The binder, an antibody Fv, covered a helical stretch of the SSB domain of Helicobacter pylori single-stranded DNA-binding protein, along with neighbouring loops and strands. This surface mixed hydrophobic side chains with polar and charged ones.

Target sequence: MFNKVIMVGRLTRNVELKYLPSGSAAATIGLATSRRFKKQDGTLGEEVCFIDARLFGRTAEIANQYLSKGSSVLIEGRLTYESWMDQTGKKNSRHTITADSLQFMD

Starting design: VH: QVQLVQSGAEVKKPGSSVKVSCKASGYTSTKYFISWVRQAPGQGLEYLGYIRNDNGKINYNEKFKGRVTITADKSTSTAYMELSSLRSEDTAVYYCARDPIRRRRGEVEMVWGQGTMVTVSS VL: DVVMTQSPLSLPVTLGQPASISCRSSQSLYVKFNGNFLNWFQQRPGQSPRRLIYKASDRASGVPDRFSGSGSGTDFTLKISRVEAEDVGVYYCMQNFSASWTFGQGTKLEIK

Here is the predicted structure of the unmutated complex.
């Protein structure tokens, strides 16, 4: 099976760092990426994608130290489906990127 | 052109606290750490922790967690480091430093304060 | 904690001769695509430290080109191609890789 995501985006918020029970670092970053294109009528359009990424270990710690809202990064990882039951018993789900690597872009 | 000026030398008794200030001259839009480093007489450098100017995030050296408090006041461009429960082995020169978070050519270089001698004796 | 080990701890050098200082870390300081989180500092007698090298090999602004850094991962070297009188002082390597930044023990460079 093959599942790969490669994205350049900007952080929408500051890094959220936590430590797992194992003692390993885990972080979540919000990412925004956009593309510009020309519409059929000749005007400019813009498409923005928002997605959270999960970082672990050293990558999480480096991100927390050196990134902030507005920082630009390249991430590589896999698309991950997350689901849970909220406090009302309703099922919720979203997709995130589980990052294998992170490169500072700016 | 950028300078960091630290508060003056202090003599303290064991068990007390000390608060060292670090005032920056000049304004910048650059994101930077304000970090604190100490040096006991005849010894090497030891990192205490930092605060980021842009989001206020703080990180402490684990050795000093619980005794060190780092803060900043943006309105006066002043950072502070407070060390509590002082012991004789805390006698050292304490430095602040301003360190750009992302180094690029042409960026303002790292700047150090002049140091603050803190002597802990009975 | 990442332990930084320097050698030698004392380095007498004749003026005009090269000098070399080694630094070894207990963990790799390399982050793919971001380089090595390794710095070199100089502290002249009676002065505050100053950064000479960042990212293992990049000279800070205003640092003479006789200073060079090399290495990757766990082994790093600072070289001075021709030692001048103003180079007397203590040299420290430092990692800013982990959440708790640490320095090496220092290498005291003296003119013999």
């Amino acid at each position: 099976m093959f599942n790969k995501v490669i994205m350049v985006g900007r952080l929408t918020r500051n890094v959220e760092l936590k430590y797992l029970p194992s003692g390993s670092a885990a972080a979540t970053i919000g990412l925004a990426t956009s593309r510009r294109f020309k519409k059929q009528d000749g005007t400019l359009g813009e498409e923005v994608c928002f997605i959270d990424a999960r970082l672990f270990g050293r990558t999480a710690e480096i991100a927390n130290q050196y990134l902030s809202k507005g920082s630009s990064v390249l991430i590589e990882g896999r698309l991950t489906y997350e689901s849970w039951m909220d406090q009302t018993g309703k099922k919720n789900s979203r997709h995130t990127i589980t990052a294998d690597s992170l490169q500072f872009m700016d | 052109q950028v300078q960091l000026v630290q508060s003056g030398a202090e003599v303290k008794k064991p068990g007390s606290s000390v608060k060292v200030s670090c005032k920056a001259s000049g304004y910048t839009s650059t994101k930077y750490f304000i970090s604190w480093v100490r040096q006991a007489p005849g010894q090497g450098l030891e990192y205490l922790g930092y605060i980021r100017n842009d989001n206020g995030k703080i990180n402490y050296n684990e050795k000093f967690k619980g005794r060190v408090t780092i803060t900043a006041d943006k309105s006066t461009s002043t950072a502070y480091m407070e060390l509590s429960s002082l012991r004789s082995e805390d006698t050292a020169v304490y430095y602040c430093a301003r360190d750009p978070i992302r180094r690029r050519r042409g960026e303002v270089e790292m700047v150090w304060g002049q140091g603050t001698m803190v002597t802990v004796s009975s | 904690d990442v332990v930084m080990t320097q050698s030698p701890l004392s380095l007498p050098v004749t003026l005009g001769q090269p000098a070399s200082i080694s630094c070894r870390s207990s963990q790799s300081l390399y982050v793919k695509f971001n380089g090595n989180f390794l710095n070199w500092f100089q502290q002249r007698p009676g002065q505050s430290p100053r950064r000479l090298i960042y990212k293992a090999s990049d000279r800070a602004s205003g640092v003479p080109d006789r200073f060079s850094g090399s290495g990757s991962g766990t082994d790093f070297t600072l070289k001075i191609s021709r030692v001048e009188a103003e180079d007397v002082g203590v040299y420290y390597c430092m990692q800013n890789f982990s959440a708790s930044w640490t320095f090496g023990q220092g290498t005291k460079l003296e003119i013999k």

All structures and binding effects here were computed, not measured. HC and LC mark the binder's heavy and light chains, each numbered sequentially, and residues without a chain label are the target's. Each round mutated the template, the best design so far.

Round 1 changed HC arginine 52 to isoleucine, HC asparagine 55 to serine and LC phenylalanine 97 to leucine. The arginine had hydrogen-bonded to Ser68 and the Gln65 and Leu67 backbones, the asparagine had brushed Asn14, and the phenylalanine had rested on Arg58. Predicted binding was impaired. Isoleucine merely grazed Gln65, so the lost hydrogen bonds were a plausible cause.

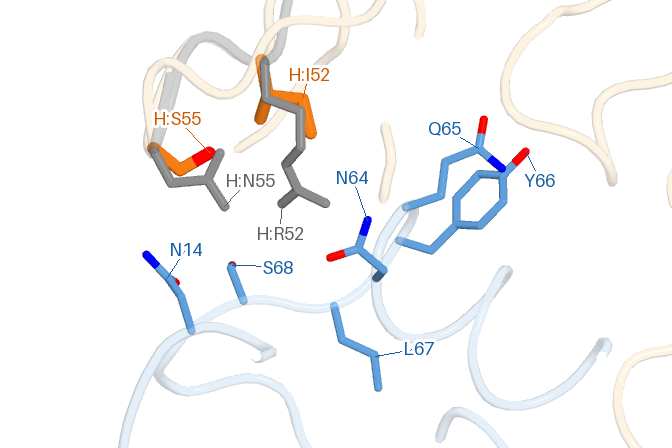
HC arginine 52 to isoleucine and asparagine 55 to serine near Asn14, Gln65 and Ser68, with old side chains gray, new ones orange and target residues blue. Only one of the repeated predictions is pictured each time, with dashes for its possible hydrogen bonds; the text follows the consensus of the predictions, so the two can differ.

Round 2 changed HC lysine 31, which hydrogen-bonded to Ser68, to threonine. Expected binding was on par with the template's. Threonine made no lasting contact, suggesting that this bond was dispensable.

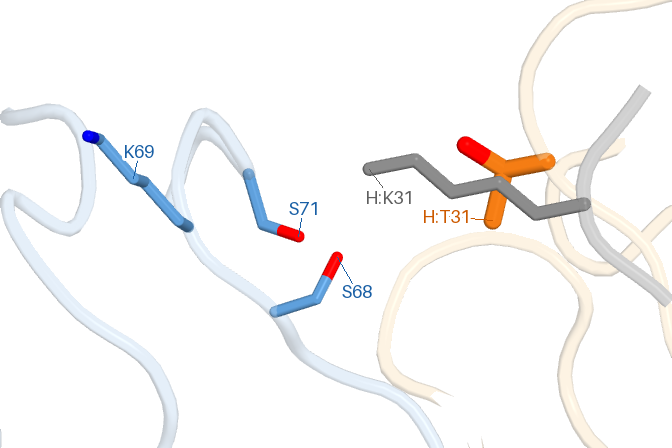
HC lysine 31 to threonine near Ser68, Lys69 and Ser71.

Round 3 changed LC asparagine 96 to tryptophan and LC phenylalanine 97 to glutamate. The asparagine had bonded to Tyr66 through both backbone and side chain, while the phenylalanine lay against Arg58. The pair sharply lowered predicted binding. No reliable bound structure emerged, so crowding of Tyr66 by the bulky tryptophan remained a guess.

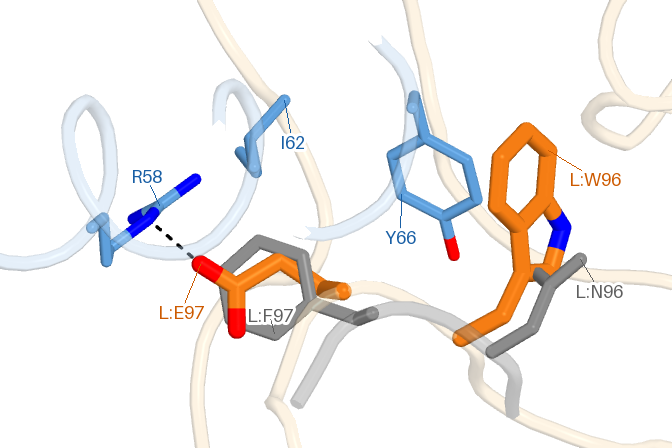
LC asparagine 96 to tryptophan and phenylalanine 97 to glutamate near Arg58, Ile62 and Tyr66.

Round 4 changed HC tyrosine 50, which grazed Gln65, to threonine, and HC arginine 102, salt-bridged to Asp106, to histidine. Modelled affinity fell steeply. The binder could not be placed with confidence. Histidine, shorter and mostly neutral, probably could not sustain the bridge, though losing the tyrosine may also have mattered.

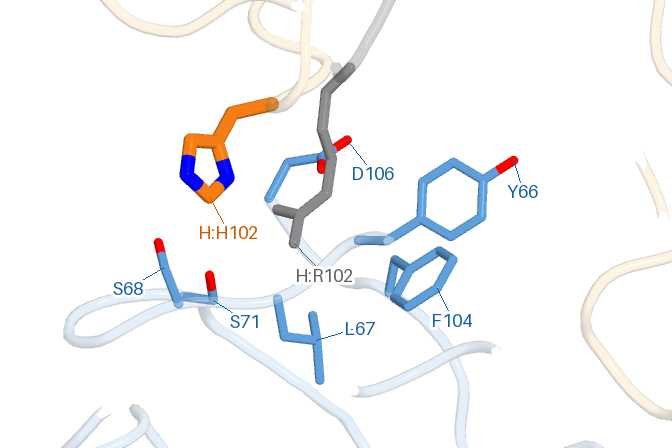
HC arginine 102 to histidine near Tyr66, Phe104 and Asp106.

Round 5 changed HC lysine 31 to phenylalanine, HC arginine 52 to asparagine and LC asparagine 34 to glutamine. The first two had bonded to Ser68, the third to the Leu102 and Phe104 backbones. Computed binding was impaired. Both HC positions let go of Ser68, the glutamine kept only Leu102, and LC Asn96 lost Tyr66, suggesting a broadly loosened polar network.

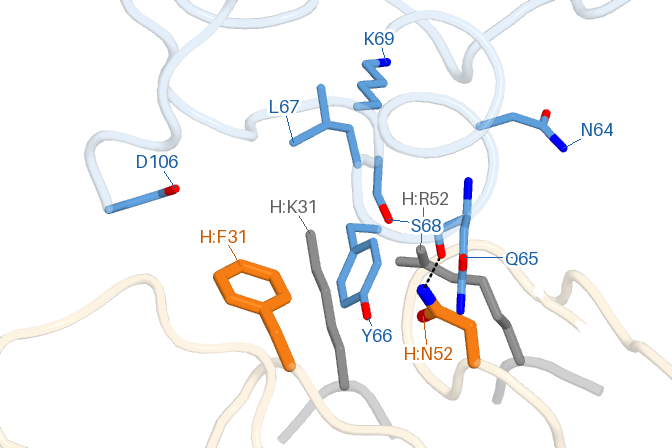
HC lysine 31 to phenylalanine and arginine 52 to asparagine near Gln65, Ser68 and Asp106.

Round 6 changed HC glutamate 109 to glycine, LC phenylalanine 97 to leucine and LC alanine 99 to glycine. The glutamate had no stable partner, the phenylalanine leaned on Arg58, and the alanine skimmed Arg58 and Gln65. Expected binding was stronger, and this design became the template. Leucine retained the Arg58 packing, while the backbones of LC Ser28 and LC Tyr30 gained hydrogen bonds to Arg58. Smaller side chains may have let that arginine settle against CDR-L1, but no mutation was isolated.

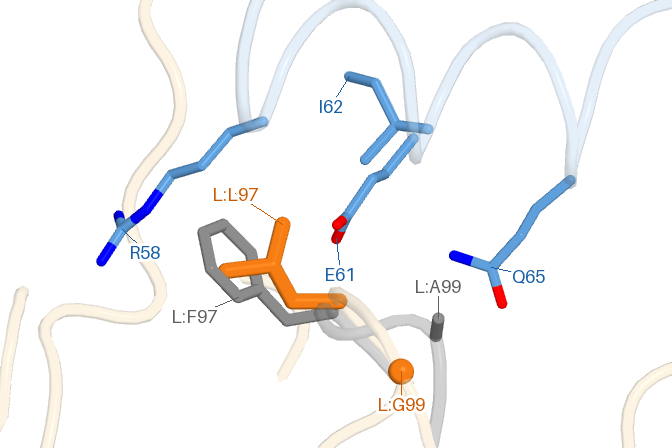
LC phenylalanine 97 to leucine and alanine 99 to glycine near Arg58 and Gln65.

Round 7 changed HC arginine 103, which lacked a steady contact, to phenylalanine, and LC leucine 97, lying against Arg58, to tyrosine. This lowered predicted binding. Tyrosine hydrogen-bonded to Arg58, but both CDR-L1 backbone bonds to it disappeared, as did the salt bridge from HC Arg102 to Asp106. Those losses apparently outweighed the gains.

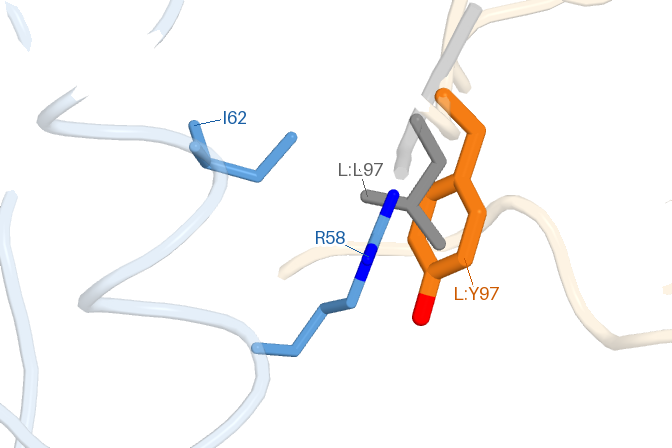
LC leucine 97 to tyrosine near Arg58 and Ile62.

Round 8 changed LC valine 31 to tryptophan and LC phenylalanine 33 to histidine. The valine had touched Ile62, and the phenylalanine Glu76, Ser101 and Gln103. Modelled affinity held about steady. Tryptophan spread over Arg58, Thr59 and Ile62 while histidine kept only Gln103, so the effects may have cancelled.

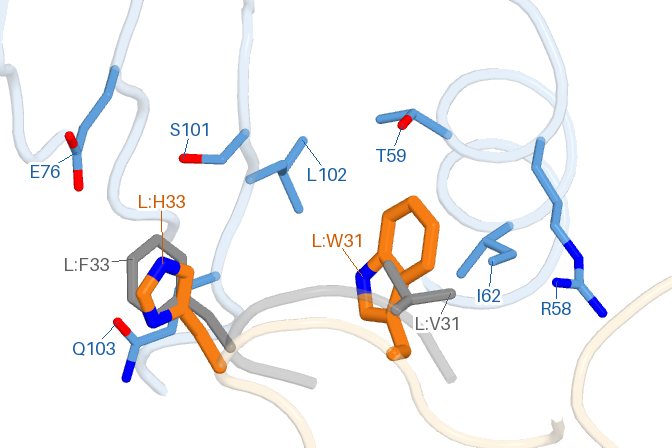
LC valine 31 to tryptophan and phenylalanine 33 to histidine near Arg58, Ile62 and Gln103.

Round 9 changed HC asparagine 53 to threonine, HC glycine 56 to aspartate and HC isoleucine 101 to leucine. Only the isoleucine had a steady contact, with Tyr66. Predicted binding was slightly impaired. Leucine scarcely reached Tyr66, and HC Lys31 and HC Arg52 lost their Ser68 bonds; either change could have contributed.

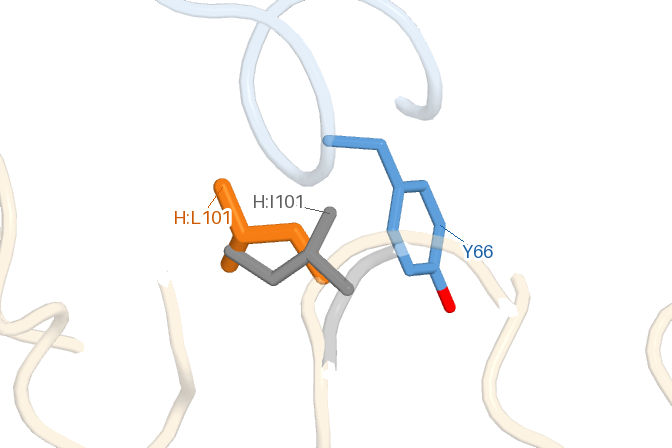
HC isoleucine 101 to leucine near Tyr66.

Round 10 changed HC arginine 103 to phenylalanine, LC valine 31 to leucine and LC glycine 99 back to alanine. The arginine had been unengaged, the valine against Ile62, and the glycine just touching Gln65. Expected binding was on par with the template's. Leucine preserved the hydrophobic contact with Ile62, and a new bond from LC Gln27 to Arg58 perhaps offset the CDR-L1 backbone bonds lost there.

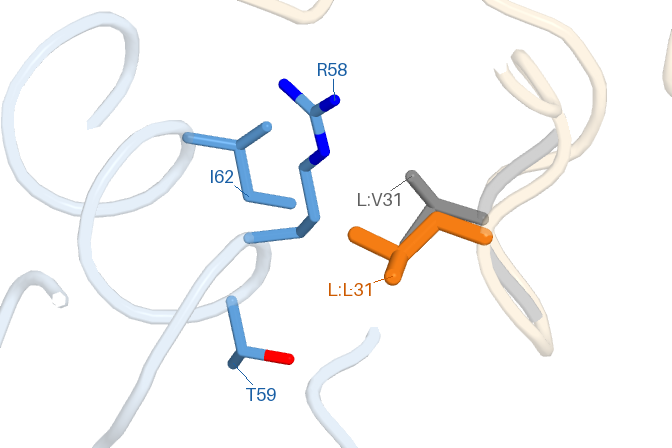
LC valine 31 to leucine near Arg58, Thr59 and Ile62.

Round 11 changed LC phenylalanine 37, nestled against Ile62 and Tyr66, to methionine. The mutation lowered computed binding. Methionine touched both residues, but HC Lys31 and HC Arg52 lost their bonds to Ser68. A rigid, nonpolar ring probably braced this patch better than a flexible chain.

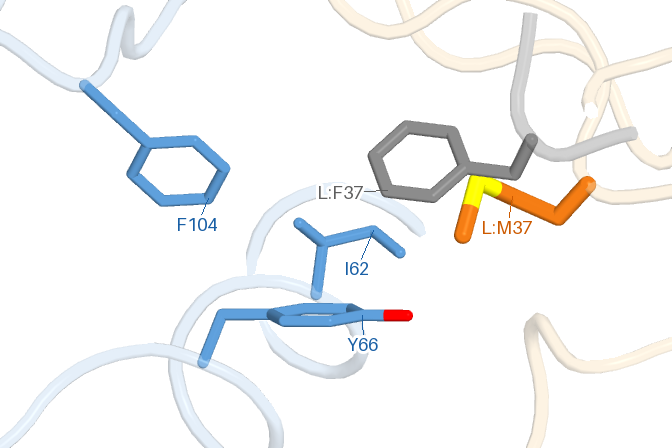
LC phenylalanine 37 to methionine near Ile62, Tyr66 and Phe104.

Round 12 changed the unengaged HC arginine 103 to phenylalanine, and LC tryptophan 101, which both lay against and hydrogen-bonded to Gln65, to arginine. Modelled affinity rose, and both mutations entered the template. The new arginine, also a hydrogen-bond donor, held Gln65, and LC Asn34 traded Phe104 for Ile62. The phenylalanine still had no partner and had appeared twice without an overall gain, making the arginine the likelier contributor, though the contacts offered no clear explanation.

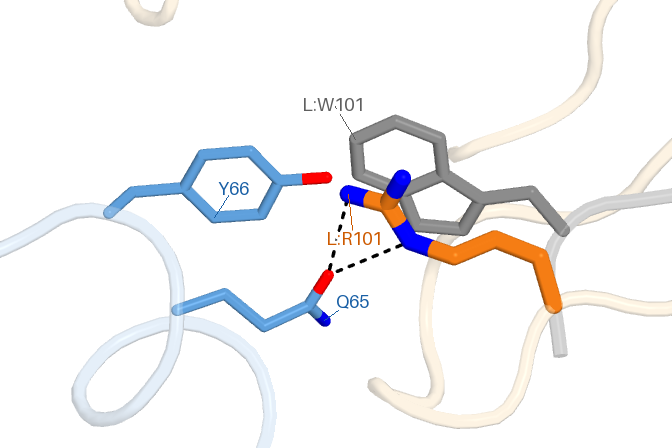
LC tryptophan 101 to arginine near Gln65 and Tyr66.

Round 13 changed LC serine 98, which brushed Glu61 and Gln65, to valine. Predicted binding was slightly improved, and the valine was carried forward. It packed against Glu61, probably because its methyl groups suited the nonpolar stem that even a charged side chain offers.

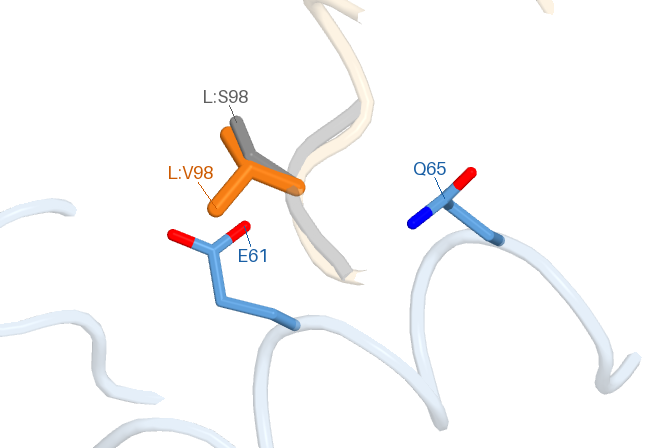
LC serine 98 to valine near Glu61 and Gln65.

Round 14 changed LC serine 28, hydrogen-bonded to Arg58, to threonine, and LC phenylalanine 37, against Ile62 and Tyr66, to histidine. Expected binding was weaker than the template's. Threonine touched Arg58 without bonding, and histidine lost Tyr66. A smaller, polar ring likely covered the hydrophobic patch poorly, although the two effects were not separated.

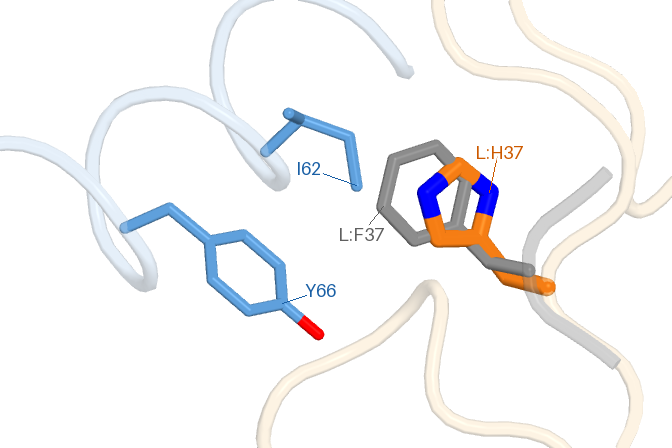
LC phenylalanine 37 to histidine near Ile62 and Tyr66.

Round 15 changed HC glycine 56 to aspartate, LC aspartate 58 to asparagine and LC valine 98 back to serine. Only the valine had engaged the target, at Glu61. Together they slightly lowered predicted binding. Serine gave up that packing, consistent with valine's small benefit, and CDR-H2 also lost bonds to Ser68 and Asn14.

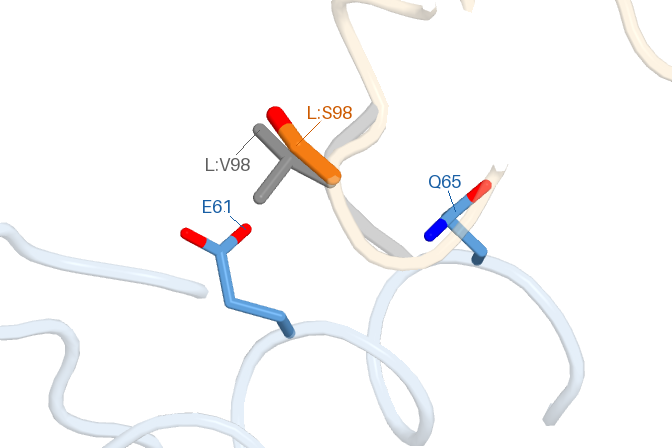
LC valine 98 to serine near Glu61 and Gln65.

Round 16 changed only HC isoleucine 101, resting on Tyr66, to leucine. Modelled affinity held about steady, and the template stayed. Leucine also packed against Tyr66, hinting that round 9's small decline involved its other mutations, although the template had since changed.

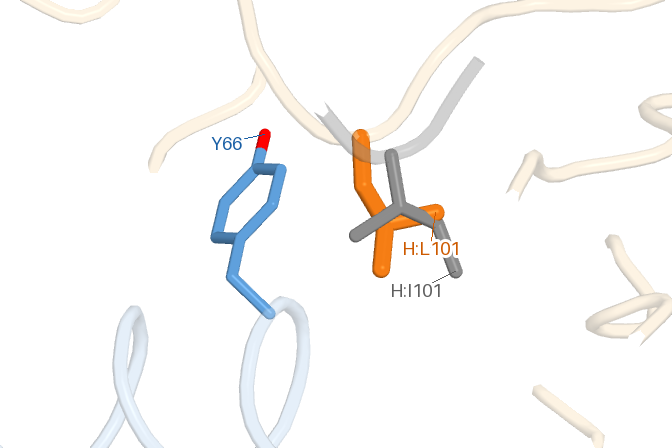
HC isoleucine 101 to leucine beside Tyr66.

The best design came from round 13, with a confidently modelled interface and predicted binding far better than the start's. It carried HC Phe103 and HC Gly109, together with LC Leu97, LC Val98, LC Gly99 and LC Arg101.

Final design: VH: QVQLVQSGAEVKKPGSSVKVSCKASGYTSTKYFISWVRQAPGQGLEYLGYIRNDNGKINYNEKFKGRVTITADKSTSTAYMELSSLRSEDTAVYYCARDPIRFRRGEVGMVWGQGTMVTVSS VL: DVVMTQSPLSLPVTLGQPASISCRSSQSLYVKFNGNFLNWFQQRPGQSPRRLIYKASDRASGVPDRFSGSGSGTDFTLKISRVEAEDVGVYYCMQNLVGSRTFGQGTKLEIK

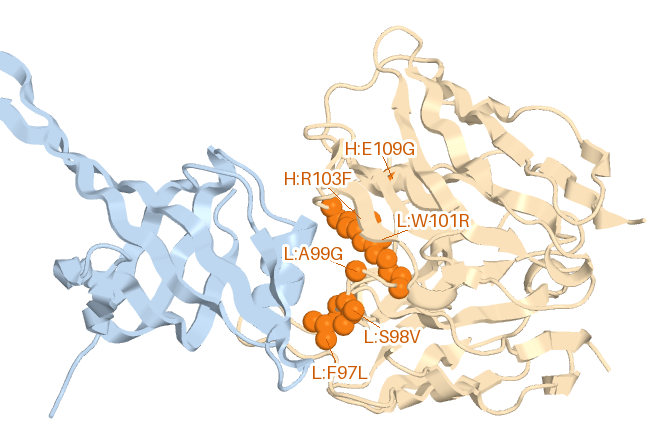
The whole final complex, with the target pale blue, the binder pale orange and side chains that differ from the start as orange spheres.

Overall, the predictions favored hydrophobic cover for Ile62 and Tyr66: phenylalanine at LC 37, isoleucine or leucine at HC 101, and a nonpolar residue at LC 31, where size mattered little. Around that patch they favored polar partners, with HC Arg52 reaching Ser68 and the nearby backbone, HC Arg102 pairing with Asp106, LC Asn34 holding the Leu102 backbone, LC Asn96 bonding to Tyr66 and LC Arg101 to Gln65. They also preferred leucine at LC 97, with Arg58 free to bond to CDR-L1, and slightly favored valine at LC 98 against Glu61.

The predictions disfavored methionine or histidine at LC 37, shorter replacements for HC Arg52 or HC Arg102, tryptophan at LC 96, and glutamate or tyrosine at LC 97. Of these, only the methionine was tested alone, so the other warnings were less certain.